# Fitting a minibinder to an antibiotic biosynthesis monooxygenase

The starting design is a helical minibinder of 76 residues that lays its second helix against an antibiotic biosynthesis monooxygenase from Alphaproteobacteria. Every structure here is predicted, and every verdict on binding is computed from those structures, not measured.

Target sequence: MLIIAGHFKVPPTRRQAFVDAHADLVERARAYPGCLDLSISEDPFDQSRVNMVELWESEAVLNAWRKISNPPKTGIELQDEHVQKHLISHSGPPF

Starting design: SPLFALIQIALYYFYAARGRTEEARAKLDDVLPAVANERQQIRFAGAGSEELAQRKLKRLDRQREVARRLLKKLAQ

Computed backbone of the complex, before any changes:
Amino acid sequence: MLIIAGHFKVPPTRRQAFVDAHADLVERARAYPGCLDLSISEDPFDQSRVNMVELWESEAVLNAWRKISNPPKTGIELQDEHVQKHLISHSGPPF
Amino acid sequence: SPLFALIQIALYYFYAARGRTEEARAKLDDVLPAVANERQQIRFAGAGSEELAQRKLKRLDRQREVARRLLKKLAQ
């Protein structure tokens, strides 16, 4: 199991267009077998910030998905990117 | 294409050398979106390996820096 999570920044005037352009990617990823979750969302406190989380059953599933993901071509530059991959040895209920 | 930004920067020098400032600017204006799109492809679609991804990111950073410097120069 792995998580890809963090945030990046875009120009505040282009953020909504950036997030909206990923709607198809998010929908297709959430329907892909072995994608546990994927979210790309506007941060409510920082107008330039976009938050992202990807949760995958395995690296093999992620690698297979990446071959067909077809990300949108927005032309919008990502700034201050702070995104990491975490390899998870255990997951379960939060309680 | 990995060559797109390189070709636009080359076309910038061609037009700038001939005093065709607006055409030179248009070529630089094409570089930054192209670099942004290729970085996003690496982020969501990968590059085959972490090593290949880092090599591509380093090239993209250089191309972005060149384009930003030349745009700043044209604005003066």
């Amino acid at each position: 199991m792995l998580i890809i999570a963090g945030h990046f920044k875009v120009p505040p005037t282009r953020r909504q267009a950036f997030v909206d352009a990923h709607a198809d990617l998010v929908e297709r990823a959430r329907a892909y077998p072995g994608c546990l979750d994927l979210s790309i969302s506007e941060d409510p406190f920082d107008q330039s910030r976009v938050n992202m989380v990807e949760l995958w059953e395995s690296e093999a599933v992620l690698n297979a998905w990446r071959k067909i993901s077809n990300p949108p071509k927005t032309g919008i530059e990502l700034q201050d990117e702070h995104v990491q991959k975490h390899l998870i040895s255990h997951s379960g209920p939060p309680f | 294409s990995p060559l797109f930004a390189l070709i636009q920067i080359a076309l910038y020098y061609f037009y700038a050398a001939r005093g065709r400032t607006e055409e030179a600017r248009a070529k630089l204006d094409d570089v930054l979106p192209a670099v942004a799109n290729e970085r996003q492809q690496i982020r969501f679609a990968g590059a085959g390996s972490e090593e290949l991804a880092q090599r591509k990111l380093k090239r993209l950073d250089r191309q972005r820096e060149v384009a930003r410097r030349l745009l700043k120069k044209l604005a003066q």

The binder's F44 sits in a pocket formed by the target's H22, L25, I40, M52 and P71. Binder residues P33, A36, N37, Q41 and A45 follow the target loop that runs from P71 to L78. The binder's Q40 reaches target F18 and H22, while its R43 forms a salt bridge with target E81. From the third helix, binder R64 and R68 pair with target E77.

Each trial is compared with the parent sequence, meaning the best design so far.

## The pocket and the loop beside it

What does F44->M do to the interaction with the target? It loosens the predicted interaction. Methionine keeps target L25 and P71, along with the backbone hydrogen bond to S69, but loses H22, I40 and M52. A slim, flexible chain probably cannot fill the space that a broad aromatic ring occupies. F44 stays.

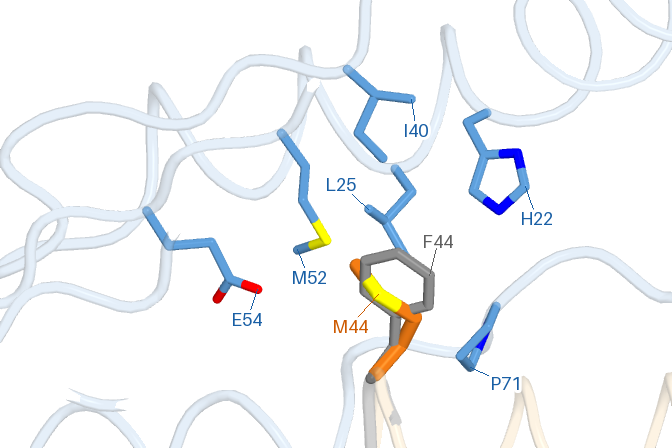
F44->M among target H22, L25, I40, M52 and P71, with the old side chain gray, the new one orange and the target's residues blue. These views use one predicted model apiece and draw its polar contacts as dashes; the description keeps to bonds found in a majority of the models.

Does P33->T/A45->Y make this binder stickier? No, it is predicted to be far less sticky, and both mutations are dropped. In the parent sequence, P33 rests on target G75 and A45 on target P71. The variant cannot be placed reliably, so its contacts are unknown. Tyrosine may be too bulky beside the loop, but either mutation could be responsible.

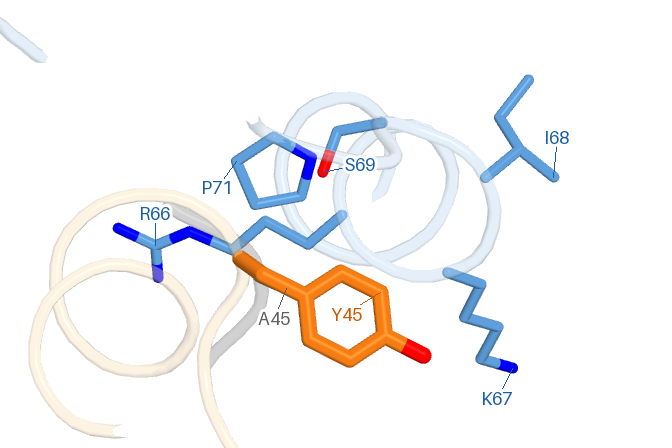
A45->Y beside target R66, K67, I68, S69 and P71.

Is A36->G an upgrade or a downgrade for binding? Neither; the prediction is a sideways move. Alanine lies against target G75 and E77, whereas glycine only grazes I76 and L78. Binder L32 and R39 pick up packing on target E77 and L78, and binder R64 trades its salt bridge with E77 for a hydrogen bond to the L78 backbone. Gains and losses seem to cancel, and the parent sequence is unchanged.

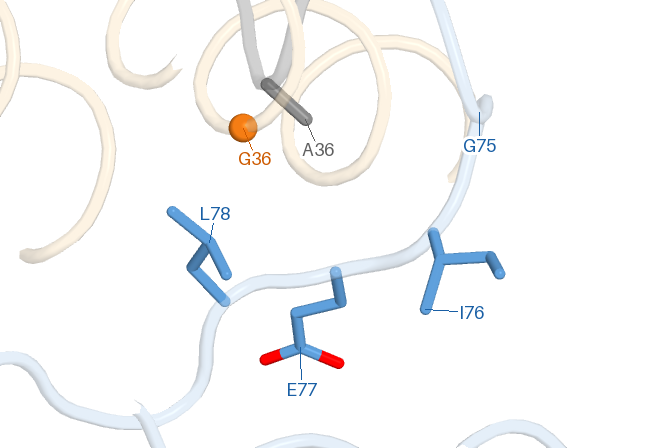
A36->G beside target G75, I76, E77 and L78.

Does A36->V/A45->D help or harm binding? It harms predicted binding badly and is set aside. The alanines fit against the target loop, A36 at G75 and E77 and A45 at P71, and their replacements yield no trustworthy arrangement. Valine's branching or aspartate's charge could disturb such a close fit, though this trial cannot separate them.

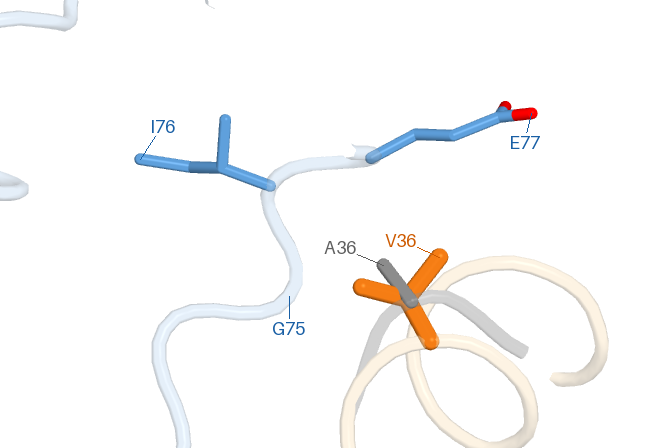
A36->V with target G75, I76 and E77.

## Polar side chains along the second helix

What happens to the interaction with A36->R/R43->E? It is predicted to loosen greatly, so neither mutation is kept. Binder R43 pairs with target E81, and a glutamate there would be expected to repel that partner. Arginine also brings a long chain to the spot where A36 meets the target loop. Both explanations are guesses, since the variant's position on the target is uncertain.

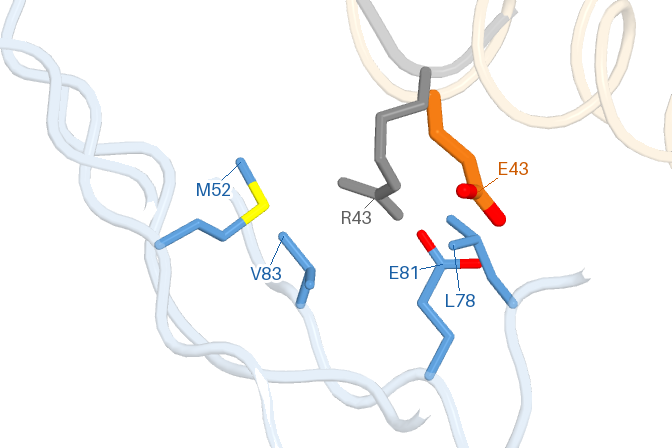
R43->E laid onto the earlier design's pose, near target M52, L78, E81 and V83.

Is the binder stickier with N37->D/R43->Q? Yes, it is modelled as stickier, and this becomes the parent sequence. Like asparagine, D37 lies against target K73 and hydrogen bonds to the backbone of T74 and G75. Q43 gives up the salt bridge with target E81 and rests on F8.

The neighbours adjust too. Binder L32 meets target E77, and binder A36 and R39 meet target L78. Meanwhile binder Q40 leaves target F18 and H22, and binder R64 loses its salt bridge to E77. This trial alone cannot divide the credit between the mutations.

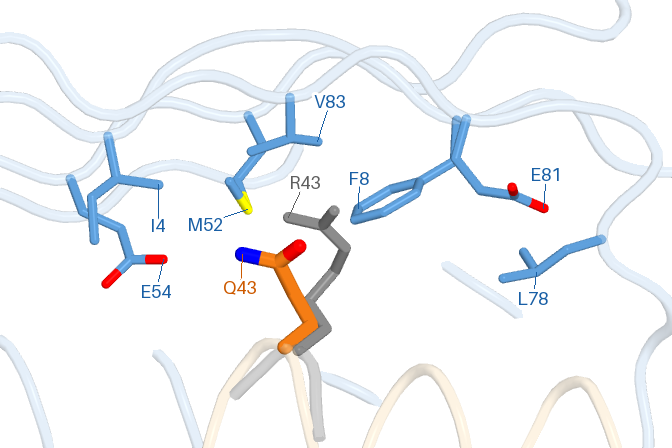
R43->Q among target F8, M52, L78, E81 and V83.

Is the reversal D37->N an upgrade or a downgrade? A predicted downgrade, so D37 stays. Asparagine makes the same contacts with target K73, T74 and G75, although a salt bridge between binder E50 and target K85 disappears elsewhere. Aspartate therefore matters when Q43 is present, but the local contacts do not show why. One possibility is that its negative charge suits the nearby K73.

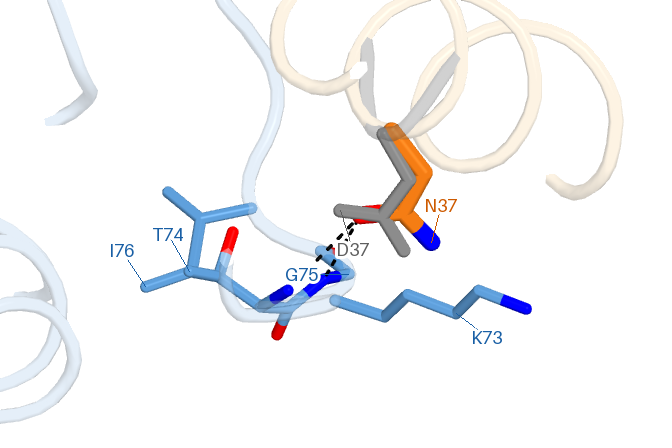
D37->N beside target K73, T74, G75 and I76.

Does Q40->S help the binder or harm it? It harms computed binding and is not kept. In this parent sequence, Q40 lies against target F8 and L78, while serine only brushes target P71. The likely problem is reach, as serine is too short to cover those hydrophobic side chains.

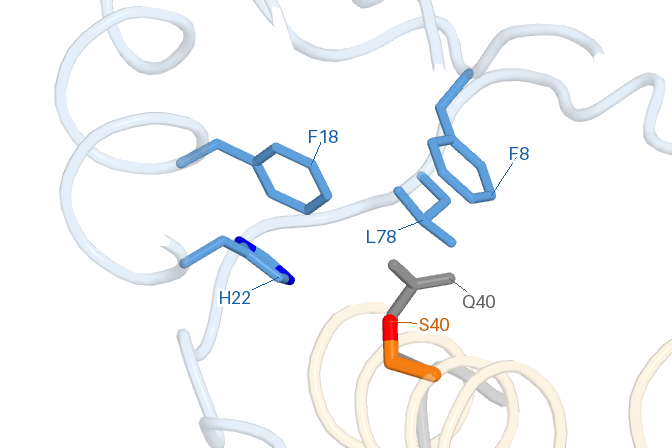
Q40->S with target F8, F18, H22 and L78.

## The hydrophobic patch and its rim

What does A36->P/F44->V do to the interaction? It loosens it sharply in the prediction, and the pair is discarded. Binder A36 normally touches target E77 and L78, and F44 fills the pocket, now including target F8. No dependable complex emerges for the variant. Proline may distort the helix, and valine may leave much of the pocket empty.

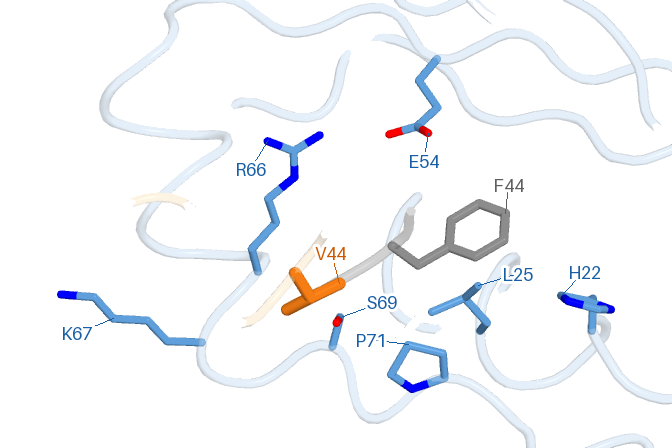
F44->V laid onto the earlier design's pose, near target H22, L25, E54, S69 and P71.

Does A45->N make the binder stickier? No, it is expected to be far less sticky, so alanine remains. The methyl group of A45 sits against target P71, and this mutation alone leaves the binder without a clear placement. There are no new contacts to inspect, but a larger, polar group plausibly fits poorly at the pocket's rim.

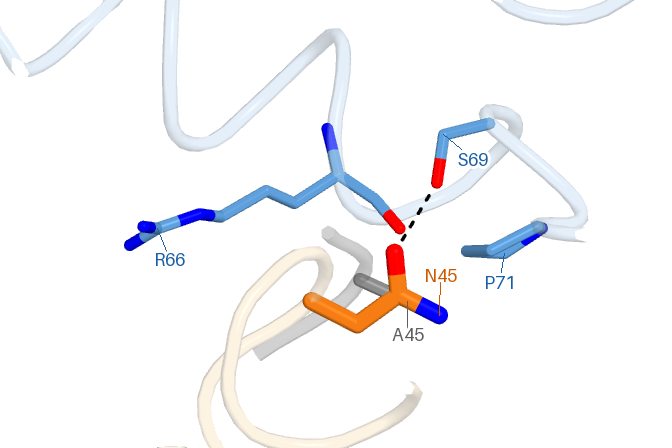
A45->N beside target R66, S69 and P71.

For binding, is Q40->M an upgrade or a downgrade? A predicted upgrade, and it joins the parent sequence. Methionine keeps glutamine's contacts with target F8 and L78 and adds F18. Nearby, binder F44 exchanges target F8 for E54. Methionine offers roughly glutamine's length without the polar amide, which probably suits a patch of aromatic rings and leucine. Together with the serine result, this suggests that the position rewards both reach and hydrophobicity.

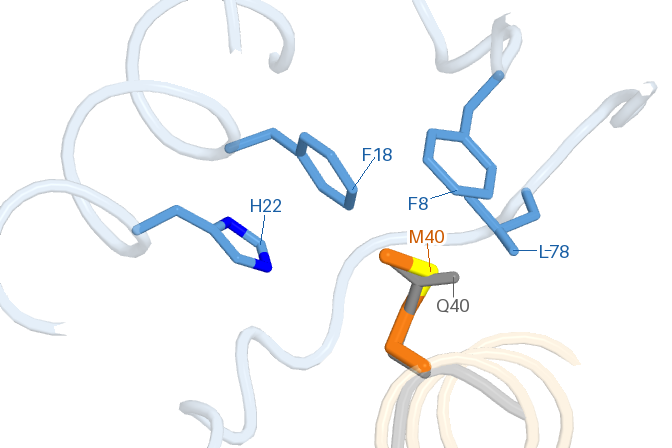
Q40->M with target F8, F18, H22 and L78.

## Between the loop and the strands

Does D37->T/Q43->I help or harm? It harms modelled binding, and the parent sequence stands. T37 still touches target K73 and bonds to the G75 backbone, but loses the bond to T74. I43 keeps target F8, loses M52 and gains a backbone hydrogen bond to R66.

Among other shifts, binder Q41 gains a bond to the target's P72 backbone, binder F44 loses its bond to target S69, and binder E50 parts from target K85. A poorer fit at either mutated position could explain the result.

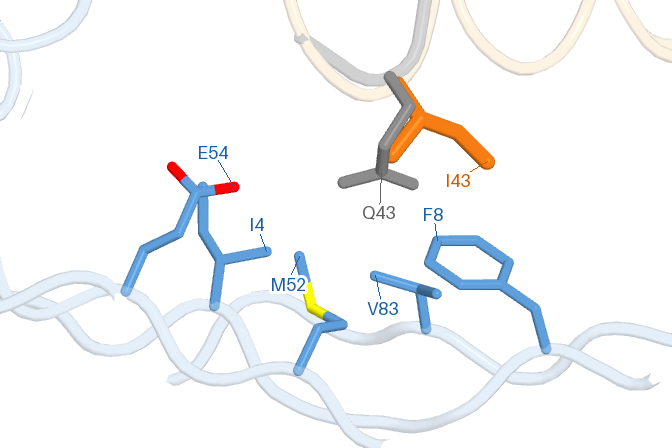
Q43->I among target I4, F8, M52, E54 and V83.

What does A45->N do to the interaction now that M40 is present? It loosens the predicted interaction, though less drastically than before, and is again dropped. N45 keeps alanine's contact with target P71 and adds a hydrogen bond to S69. However, binder F44 loses target E54, and binder E50 moves away from both its partner K85 and the like-charged E59 on the target. The new bond apparently does not repay the cost of accommodating a larger side chain.

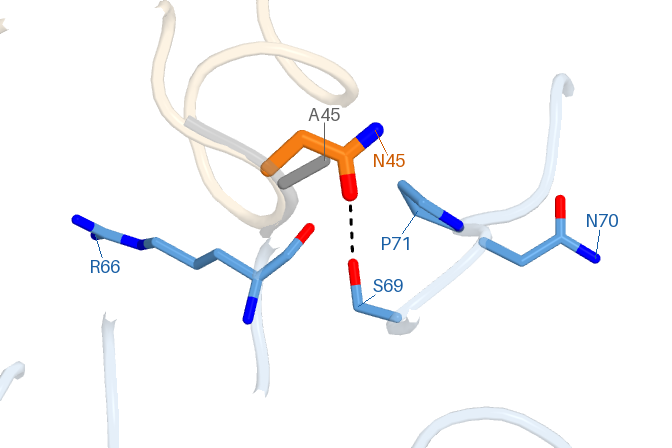
A45->N with target R66, S69, N70 and P71.

Does D37->Q/R39->N give a stickier binder? No, the prediction is a far less sticky one, and neither mutation is carried forward. Q37 loses aspartate's hold on target K73, T74 and G75 and merely skims I76 and L78. N39 replaces arginine's salt bridge to target E81 with a hydrogen bond and loses L78.

The helix appears to slide, as binder P33 moves from target G75 to E77 and binder A36 from E77 to D80. Either mutation, or both, may unseat it.

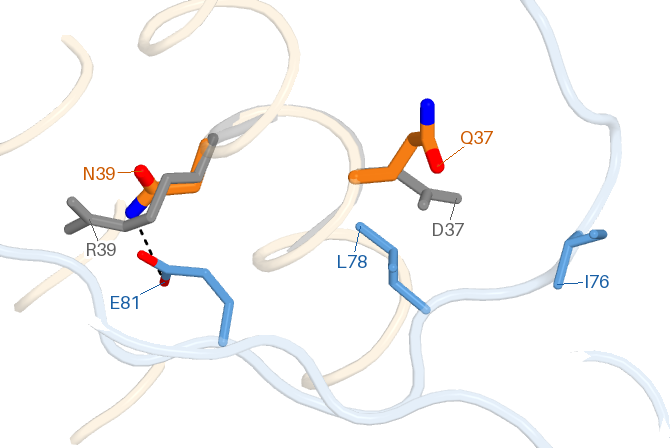
D37->Q/R39->N with the old binder laid onto the new pose, near target I76, L78 and E81.

## The pocket lining and the loop's edge

Is F44->I an upgrade or a downgrade? A computed downgrade, so phenylalanine stays. Isoleucine retains target L25 and P71 but loses H22, I40, M52, E54 and the backbone bond to S69. New contacts from binder D37 to target T74 and from binder Q43 to target V83 do not compensate. As with methionine at this position, hydrophobicity seems insufficient without the ring's size and shape.

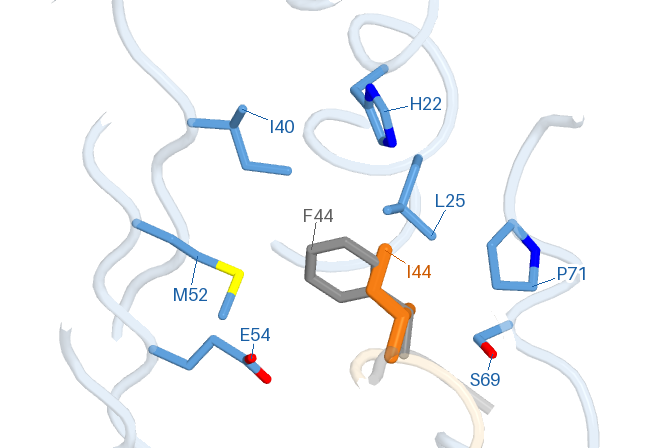
F44->I among target H22, L25, I40, M52, E54, S69 and P71.

Does A36->G/L70->G help or harm binding? It helps predicted binding, and both mutations are kept. Alanine rests on target E77 and L78, whereas glycine makes only glancing contact with I76 and L78. Binder position 70, in the third helix, has no consistent target contact before or after. Binder D37 gains a hydrogen bond to target T74, while binder R39 loses target E81 and binder R68 loses its bond to the target's L78 backbone.

These contacts do not clearly explain the gain. Glycine might let the helices settle differently, but A36->G alone is neutral in the starting design and L70->G is never tried alone, so neither can take the credit.

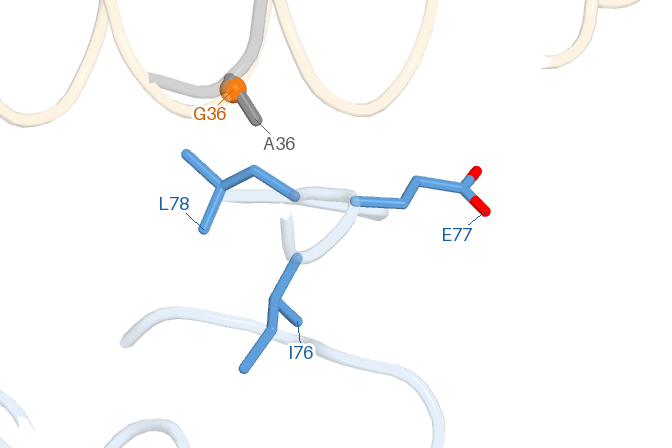
A36->G beside target I76, E77 and L78.

## The whole interface

The best design carries A36->G/N37->D/Q40->M/R43->Q/L70->G. It is predicted to bind far better than the starting design, and its interface is modelled with confidence.

Final design: SPLFALIQIALYYFYAARGRTEEARAKLDDVLPAVGDERMQIQFAGAGSEELAQRKLKRLDRQREVARRGLKKLAQ

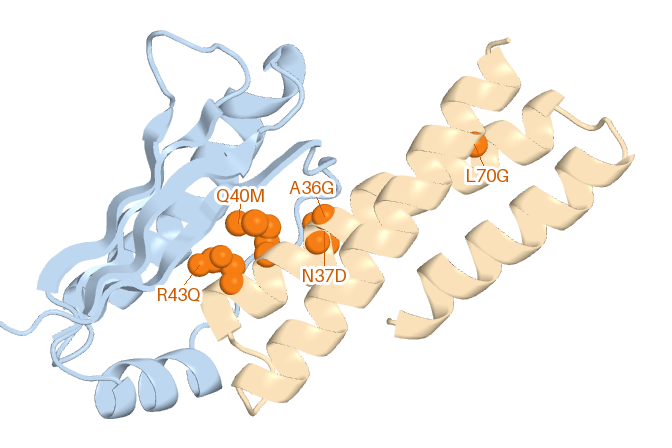
The whole final complex, with the target pale blue, the binder pale orange and the side chains that differ from the start as orange spheres.

What does this target want from a binder? The predictions favor a helix with an aromatic ring at position 44, filling the pocket around target H22, L25, I40, M52 and P71. They also favor a long hydrophobic side chain at 40, covering target F8, F18 and L78. Along the target loop, they prefer aspartate at 37, bonding to T74 and G75, and small residues at 36 and 45.

Around that core, binder Q41 bonds to the target's P71 backbone, and binder Q43 rests on target F8 and M52. Binder R64 and R68 supply positive charge for target E81 and E77, though neither they nor Q41 are tested by mutation.

The predictions argue against methionine or isoleucine at 44, serine at 40, and asparagine at 37 or 45. Larger side chains or proline at 36, and tyrosine or aspartate at 45, also look risky, although that evidence comes only from paired mutations.